User: The starting design is an antibody Fv against a Rap1a immunity protein domain-containing protein from Enterobacteriaceae. How does it sit?

Target: MSADRFAKAWLSKTNERERIKANMYLLGVVDASEGTAWCKGRPFLPNTLHEFLYSRFANLSKQQGDERASKIIIDGMKELRPCKKESDK

Starting design: VH: EVQLVQSGAEVKKPGESLRISCKGSGYNFTGSIIEWVRQMPGKGLEWMGDILVNLDLINYSPSFQGHVTISADKSISTAYLQWSSLKASDTAMYYCAREDVGRFSTFDYWGQGTLVTVSS VL: DIVMTQTPLSLPVTPGEPASISCKSSQSPLDLLNLSIRVTWYLQKPGQSPQLLIYWDSKRFSGVPDRFSGSGSGTDFTLKISRVEAEDVGVYYCQNGGFGLDTFGQGTKLEIK

Backbone model:
Amino acid sequence: MSADRFAKAWLSKTNERERIKANMYLLGVVDASEGTAWCKGRPFLPNTLHEFLYSRFANLSKQQGDERASKIIIDGMKELRPCKKESDK
Amino acid sequence: EVQLVQSGAEVKKPGESLRISCKGSGYNFTGSIIEWVRQMPGKGLEWMGDILVNLDLINYSPSFQGHVTISADKSISTAYLQWSSLKASDTAMYYCAREDVGRFSTFDYWGQGTLVTVSS
Amino acid sequence: DIVMTQTPLSLPVTPGEPASISCKSSQSPLDLLNLSIRVTWYLQKPGQSPQLLIYWDSKRFSGVPDRFSGSGSGTDFTLKISRVEAEDVGVYYCQNGGFGLDTFGQGTKLEIK
């Protein structure tokens, strides 16, 4: 779904049904991208994930609003829980 | 410095319309949430609703849905609370506040309040 | 709708004594993320706008003295003042700081006796 539509559902204080749908979308994206885009650490999906992504969706640019919400979520997860690249250890 | 400056006190009659304002400065207004809170004389704080300015996303408390209109004008960093037909029971102090986008549902800066008096 | 219930509603204290204010939410963590209920605390001094004291249950806002502390879990939250000072007089409000409506508690009026 578009980032704009996701943000309006997820940040709603009054429409619990839409907020639950947005949360399920978020969990699906996070689950499907683990190990490829971001890497598992300690479980933290509760308030910490929500609070980490909140400002990203509250402050969408017009261009970002038309992007897939999943892209913005994955980009945020890459920052929060980057995968350790094979390196010259 | 973050500031929220509200429009001045109003004296109105029942049935009249009114729009009060809240102007934000010292921060990115478009990327913020502006909250409206009512305090009736001698009573507690009541959440009325808010606007996430960037998305024009408006939430109304069920108690105020259909009675007030919340809006914003990004070009002048101003949020509005509006009544189409005032009642005597709308006599109250009205505060605006900013929700910190990094601290969900936390009102960190408040306006000075706008006293609205509605009397026959 | 979430209801935030404060007790006591009136709290007379002697200066230098501790004070404790309870806030109870009508809802437990409800969504599929198992998110905790969060509480925010405000003080409204006589004739002033409300001011933020505590957010995320226990975090003090900038400039708030360390005699103020917040705690809680589940649906039960507490604001404590370790040693009340005269400048602490006013009405204390809790607020839903989690998902849903930003509902306030009824307020607790703290007075010097």

Advisor: All structures and binding changes here are computed, and none is confirmed by measurement. Numbering is sequential along each chain, with binder residues marked VH or VL.

Target Lys13 sits among four salt-bridging acids: VH Glu35, Asp50 and Glu99, and VL Asp102. VH Trp47 lies against it, and VH Asn59 hydrogen-bonds to its backbone. CDR-H3 covers the target helix around Tyr54, while VL Arg38 pairs with target Glu51. This design is our first template, the running best on which each step builds.

User: What does VH N59V + VL L33F + VL F99M do?

Advisor: Predicted binding is greatly reduced. In the template, VH Asn59 holds the target's Lys13 backbone, VL Leu33 meets target Asn23 and Leu27, and VL Phe99 rests on target Arg19 and His50. The variant cannot be placed reliably, so its contacts are unknown.

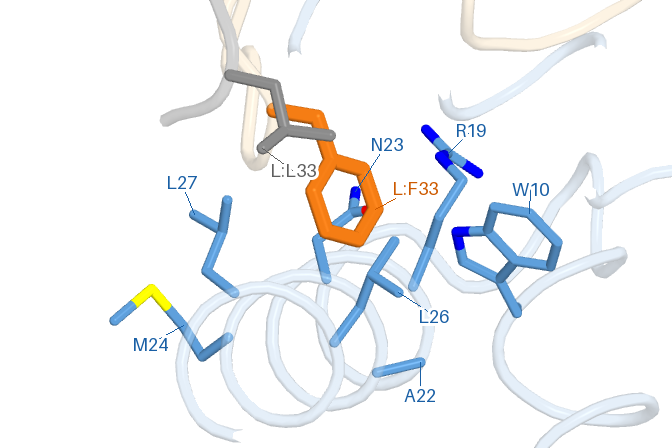
VL L33F overlaid on the template's pose near target Asn23 and Leu27, with the old side chain gray, the new one orange and target residues blue. In every panel, a dashed line is a polar contact in that particular model; the description keeps to bonds found in a majority of the models.

User: And VH N59T + VL F99M?

Advisor: Computed binding goes down sharply, again without a dependable pose. Threonine may be too short to reach the target's Lys13 backbone, and methionine lacks the flat ring that met target Arg19 and His50. Either could be responsible.

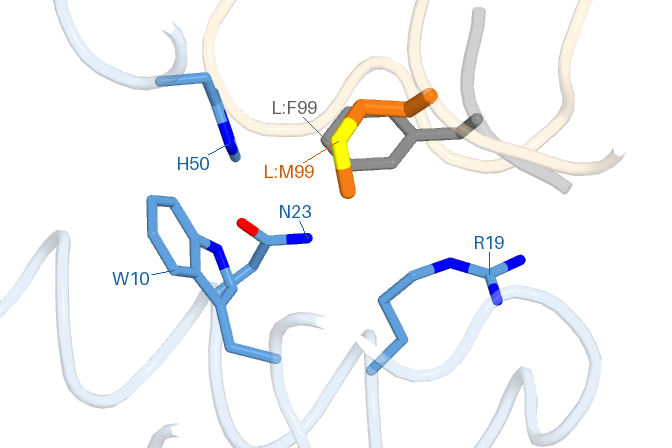
VL F99M beside target Arg19, Asn23 and His50.

User: What about VH L52I + VH N59Y?

Advisor: This is predicted to impair binding severely. VH Leu52 originally touches target Leu11, and the variant has no trustworthy placement. Every step replacing VH Asn59 so far fares badly, suggesting that its small amide suits the target's Lys13 backbone, though it never changes alone.

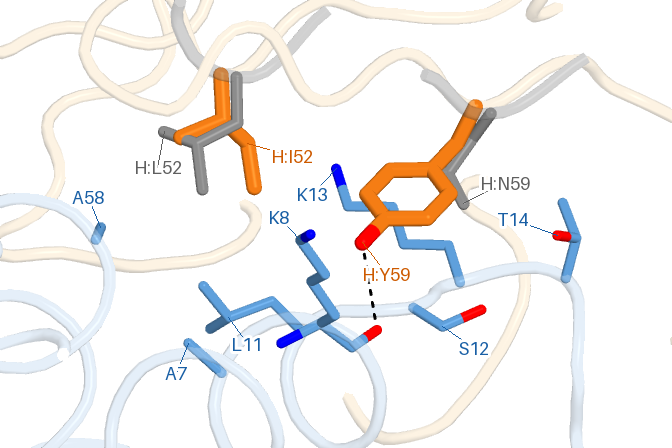
VH L52I + VH N59Y near target Leu11 and Lys13.

User: How does VH D50W + VL L33T fare?

Advisor: Predicted binding falls steeply. Tryptophan removes a salt-bridge partner of target Lys13 and plausibly crowds its pocket, while threonine offers target Leu27 less nonpolar surface. With no reliable pose, both explanations remain inferences.

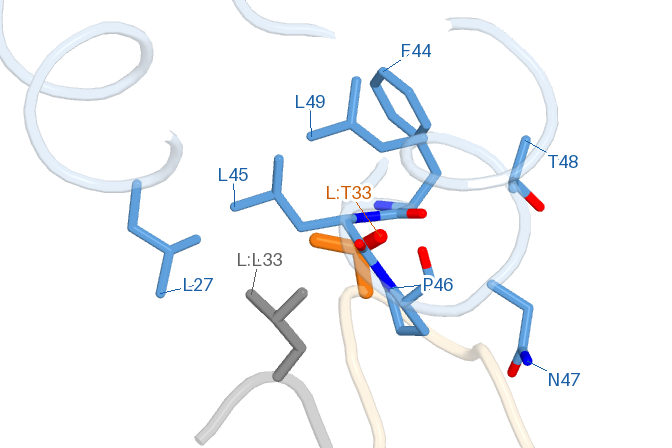
VL L33T overlaid on the template's pose near target Leu27, Pro46 and Asn47.

User: What follows from VH N54W + VL W56H + VL F99G?

Advisor: Computed binding goes down. VH Asn54 hydrogen-bonds to the target backbone at Ala58 and Leu60; tryptophan bonds at Phe57 and Ala58 instead and adds packing. However, VL His56 only grazes target Glu51, where the larger ring rested, and VL Gly99 loses target Arg19 and His50. The lost aromatic surface may outweigh any gain.

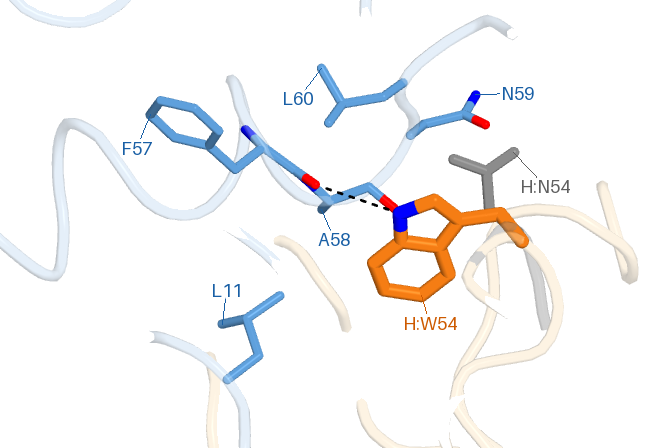
VH N54W beside target Phe57, Ala58, Asn59 and Leu60.

User: And VH G102R + VH F104P?

Advisor: Predicted binding is improved, and both substitutions enter the template. VH Pro104 keeps the phenylalanine's contact with target Tyr54 and trades His50 for Glu51. VH Arg102 just brushes target Glu51, where glycine had no lasting contact, and VH Asn54 gains packing against target Asn59. Proline may stiffen CDR-H3 and arginine may complement the nearby acid, but their effects cannot be separated.

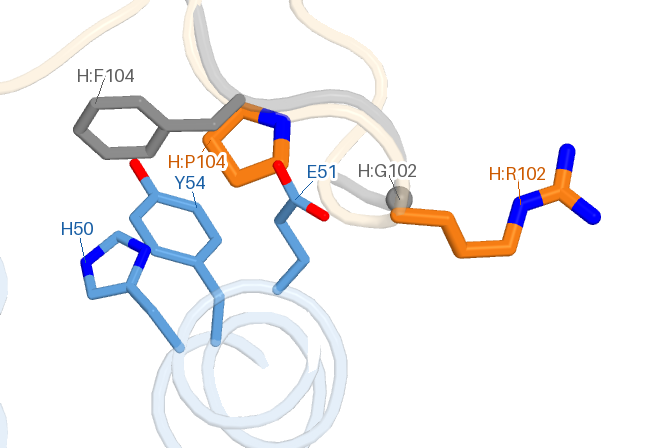
VH G102R + VH F104P near target His50, Glu51 and Tyr54.

User: What does VH L55N + VL F99N do?

Advisor: The pair is predicted to impair binding. VH Asn55 loses the leucine's contact with target Ala7, and VL Asn99 exchanges packing against target Arg19 for a hydrogen bond to His50. Small amides seem poor replacements for these nonpolar surfaces.

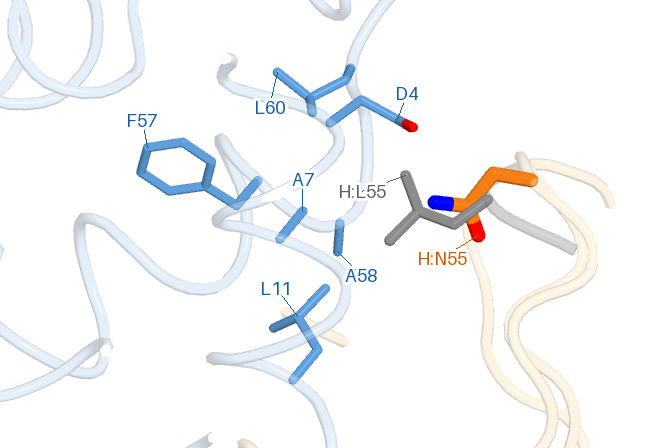
VH L55N near target Asp4, Ala7 and Leu11.

User: How about VH V101N + VL N34G?

Advisor: Computed binding drops a long way. VH Val101 nestles against target Tyr54, Ser55 and Ala58, whereas asparagine only skims that helix, and VH Asn54 and Pro104 lose contacts too. VL Asn34 hardly reached target Pro46 before becoming glycine, so the valine looks the likelier loss, although glycine could also loosen CDR-L1.

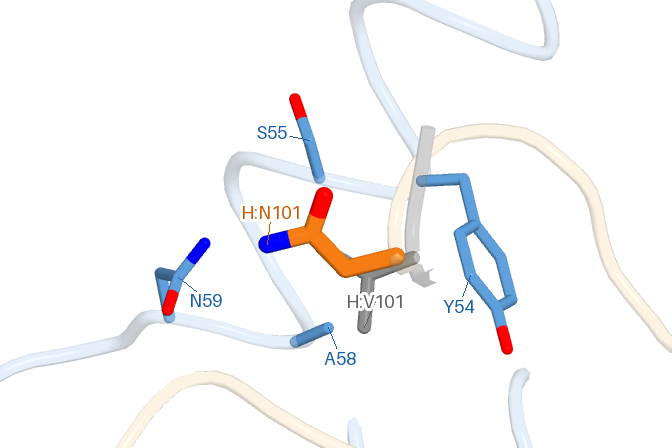
VH V101N beside target Tyr54, Ser55, Ala58 and Asn59.

User: And VL L32I + VL F99R?

Advisor: Predicted binding is reduced. VL Leu32 lies against target Ile20 and Met24, while the differently branched isoleucine makes only glancing contacts. VL Arg99 forms a salt bridge with target Glu16 but gives up the ring's packing on Arg19. The new charge pair apparently does not repay the lost fit.

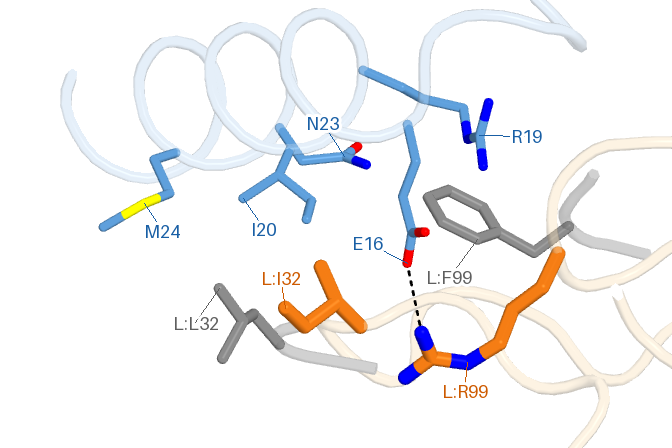
VL L32I + VL F99R near target Glu16, Arg19, Ile20 and Met24.

User: What happens with VH L57N + VL L33K?

Advisor: This step is predicted to impair binding greatly. VH Asn57 scarcely reaches target Lys8 and Leu11, which leucine covered, and neighboring VH Leu52 and Leu55 slip off target Leu11 and Ala7. VL Lys33 keeps target Leu27 but loses Asn23. Both patches probably prefer nonpolar partners.

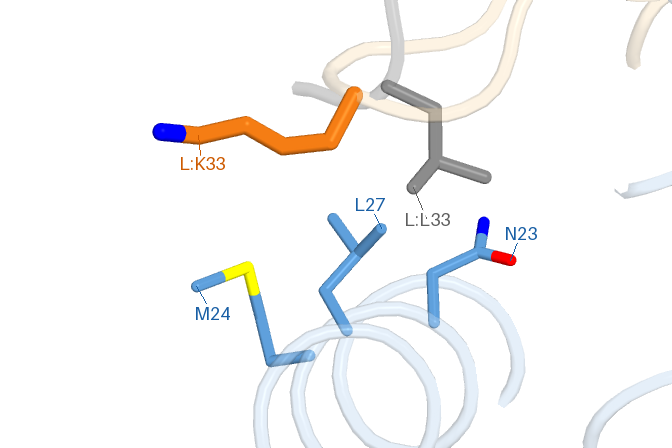
VL L33K beside target Asn23, Met24 and Leu27.

User: What about VH G31R + VH V101N + VL F99Q?

Advisor: Computed binding goes down. VH Arg31 rests on target Asn59, which glycine hardly reached, and VL Gln99 keeps target Arg19 while adding His50 and a hydrogen bond to Asn23. VH Asn101 hydrogen-bonds to target Asn59 but abandons the valine's patch, and VH Ile33 loses target Tyr54. Polar gains again seem unable to replace packing.

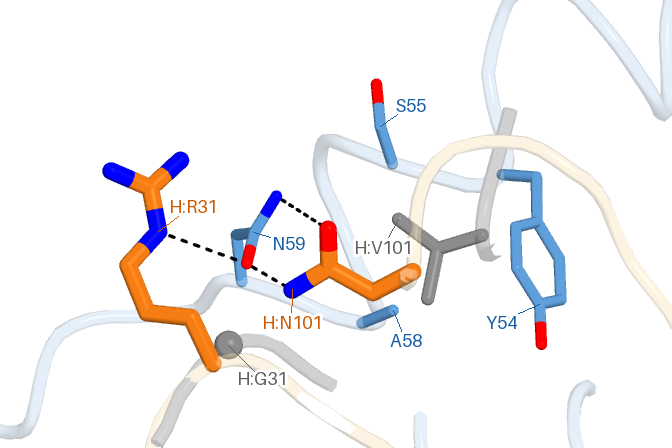
VH G31R + VH V101N near target Tyr54, Ala58 and Asn59.

User: And VH G31Q + VH V101T + VL R38E?

Advisor: Predicted binding is reduced. VH Gln31 reaches target Asn59, and VH Thr101 hydrogen-bonds to it while preserving the valine's packing. VL Glu38, however, replaces the salt bridge to target Glu51 with a like charge close by. That repulsion is the most plausible cause.

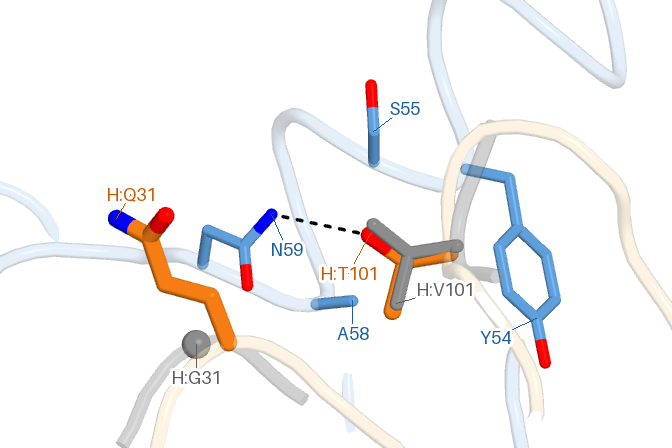
VH G31Q + VH V101T beside target Tyr54, Ser55 and Asn59.

User: How does VH E35W + VH N54I + VL D102Q fare?

Advisor: There is a large fall in computed binding. VH Trp35 and VL Gln102 still touch target Lys13, but neither can form the former salt bridge. VH Ile54, lacking an amide, loses the hydrogen bonds to the target backbone at Ala58 and Leu60. Two polar anchors are disturbed together, so the blame cannot be assigned.

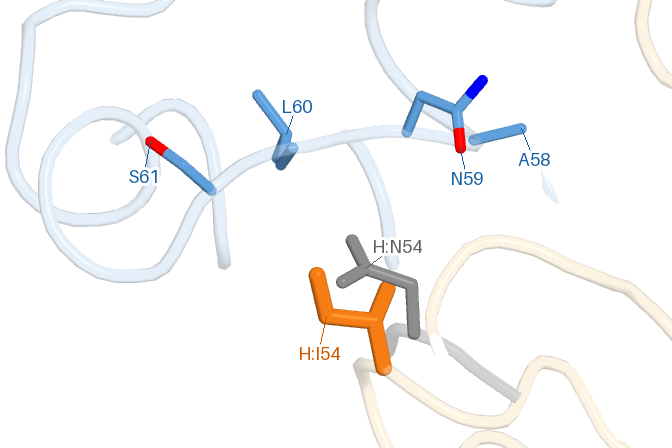
VH N54I near target Ala58, Asn59, Leu60 and Ser61.

User: What does VH E99M + VL R38S + VL F99H do?

Advisor: It is predicted to impair binding heavily. VH Met99 lies against target Tyr54 but loses the glutamate's hydrogen bond to it and the salt bridge to Lys13. VL Ser38 lets go of target Asn47 and Glu51, and VL His99 of target Arg19. Removing charge pairs at two separate sites probably costs the most.

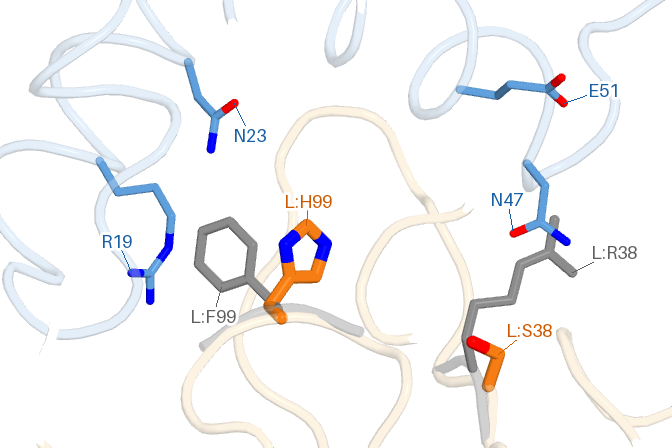
VL R38S + VL F99H near target Arg19, Asn47 and Glu51.

User: And VH G31R + VH T106V + VL D102V?

Advisor: Computed binding goes up, so all three join the template. VH Arg31 turns a faint touch on target Asn59 into packing, while VH position 106 has no stable target contact before or after. VL Val102 gives up the salt bridge to target Lys13, which keeps its three VH acids. VL Phe99 gains target Tyr54 as VH Glu99 loses its hydrogen bond there, VH Leu52 shifts from target Leu11 to Ala58, and VH Leu55 eases off target Ala7.

These mixed changes do not fully explain the gain. VH G31R also appeared in an unfavorable combination, which shows how a group of substitutions can obscure the effect of each.

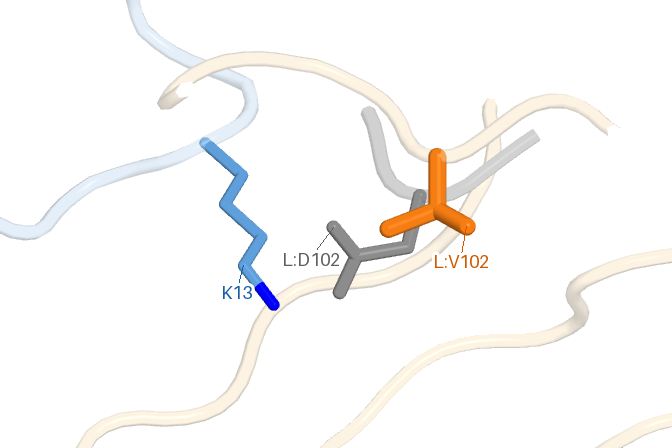
VL D102V beside target Lys13.

User: What about VH L55I + VH P104I?

Advisor: Predicted binding is reduced. At VH position 55, both side chains only skim the target around Ala7 and Leu11. VH Ile104 keeps target Tyr54 but loses Glu51, and VH Val101 comes off target Tyr54. Contacts elsewhere shift both ways, but the result fits a role for proline in shaping CDR-H3.

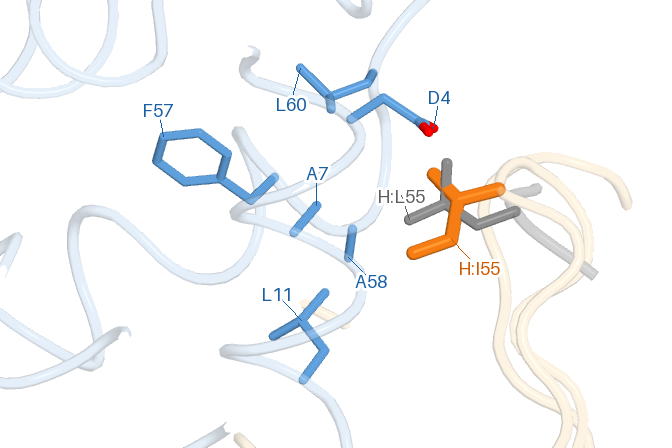
VH L55I near target Ala7, Leu11, Phe57 and Ala58.

User: And VL L33T + VL S36R?

Advisor: Predicted binding is essentially unchanged, and the template stays. VL Thr33 retains target Leu27 but loses Asn23 and His50. VL Arg36 keeps the serine's backbone hydrogen bond to target Asn47 and picks up target Pro46 as VL Leu35 releases it. Since VL L33T is tolerated here, VH D50W looks the likelier cause of their earlier joint decline, though the backgrounds differ.

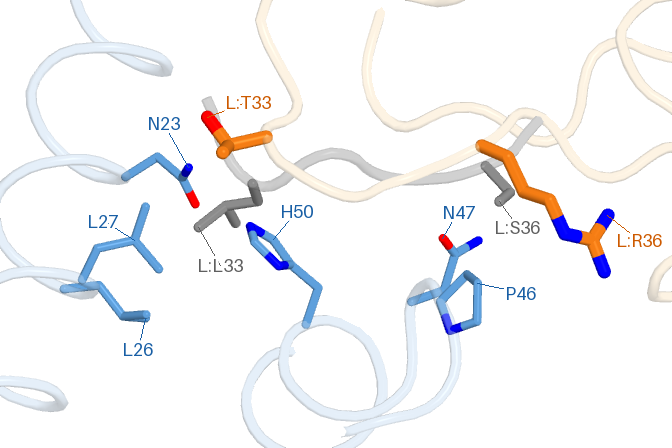
VL L33T + VL S36R near target Leu27, Pro46, Asn47 and His50.

User: Which design is best overall?

Advisor: The template carrying VH G31R + VH G102R + VH F104P + VH T106V + VL D102V. Its predicted binding is greatly improved over the start, and its interface is modelled with confidence.

Final design: VH: EVQLVQSGAEVKKPGESLRISCKGSGYNFTRSIIEWVRQMPGKGLEWMGDILVNLDLINYSPSFQGHVTISADKSISTAYLQWSSLKASDTAMYYCAREDVRRPSVFDYWGQGTLVTVSS VL: DIVMTQTPLSLPVTPGEPASISCKSSQSPLDLLNLSIRVTWYLQKPGQSPQLLIYWDSKRFSGVPDRFSGSGSGTDFTLKISRVEAEDVGVYYCQNGGFGLVTFGQGTKLEIK

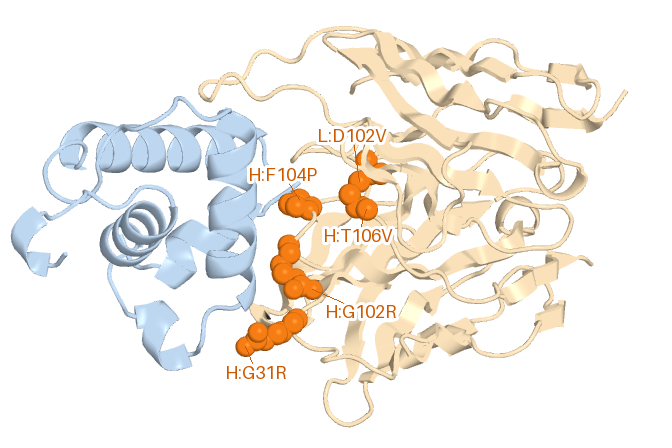
The whole final complex, with the target pale blue, the binder pale orange and side chains that differ from the start as orange spheres.

User: What does this target want from a binder?

Advisor: The predictions favor an acidic pocket for target Lys13, built from VH Glu35, Asp50 and Glu99; the acid at VL position 102 appears dispensable. They also favor a positive partner for target Glu51 at VL Arg38, and small amides at VH Asn54 and Asn59 to hydrogen-bond to the target backbone.

Around those anchors, they favor close packing: compact VH Val101 and Pro104 on the target's Tyr54 helix, aromatic VL Trp56 and Phe99 alongside, VH Leu57 on target Leu11, VL Leu32 on target Met24, and possibly a long side chain at VH position 31 to reach target Asn59.

Because every step combines substitutions, these preferences are inferences. The predictions argue against crowding the target's Lys13, placing an acid beside its Glu51, or trading well-fitted nonpolar side chains for polar ones, even when a new hydrogen bond or salt bridge appears.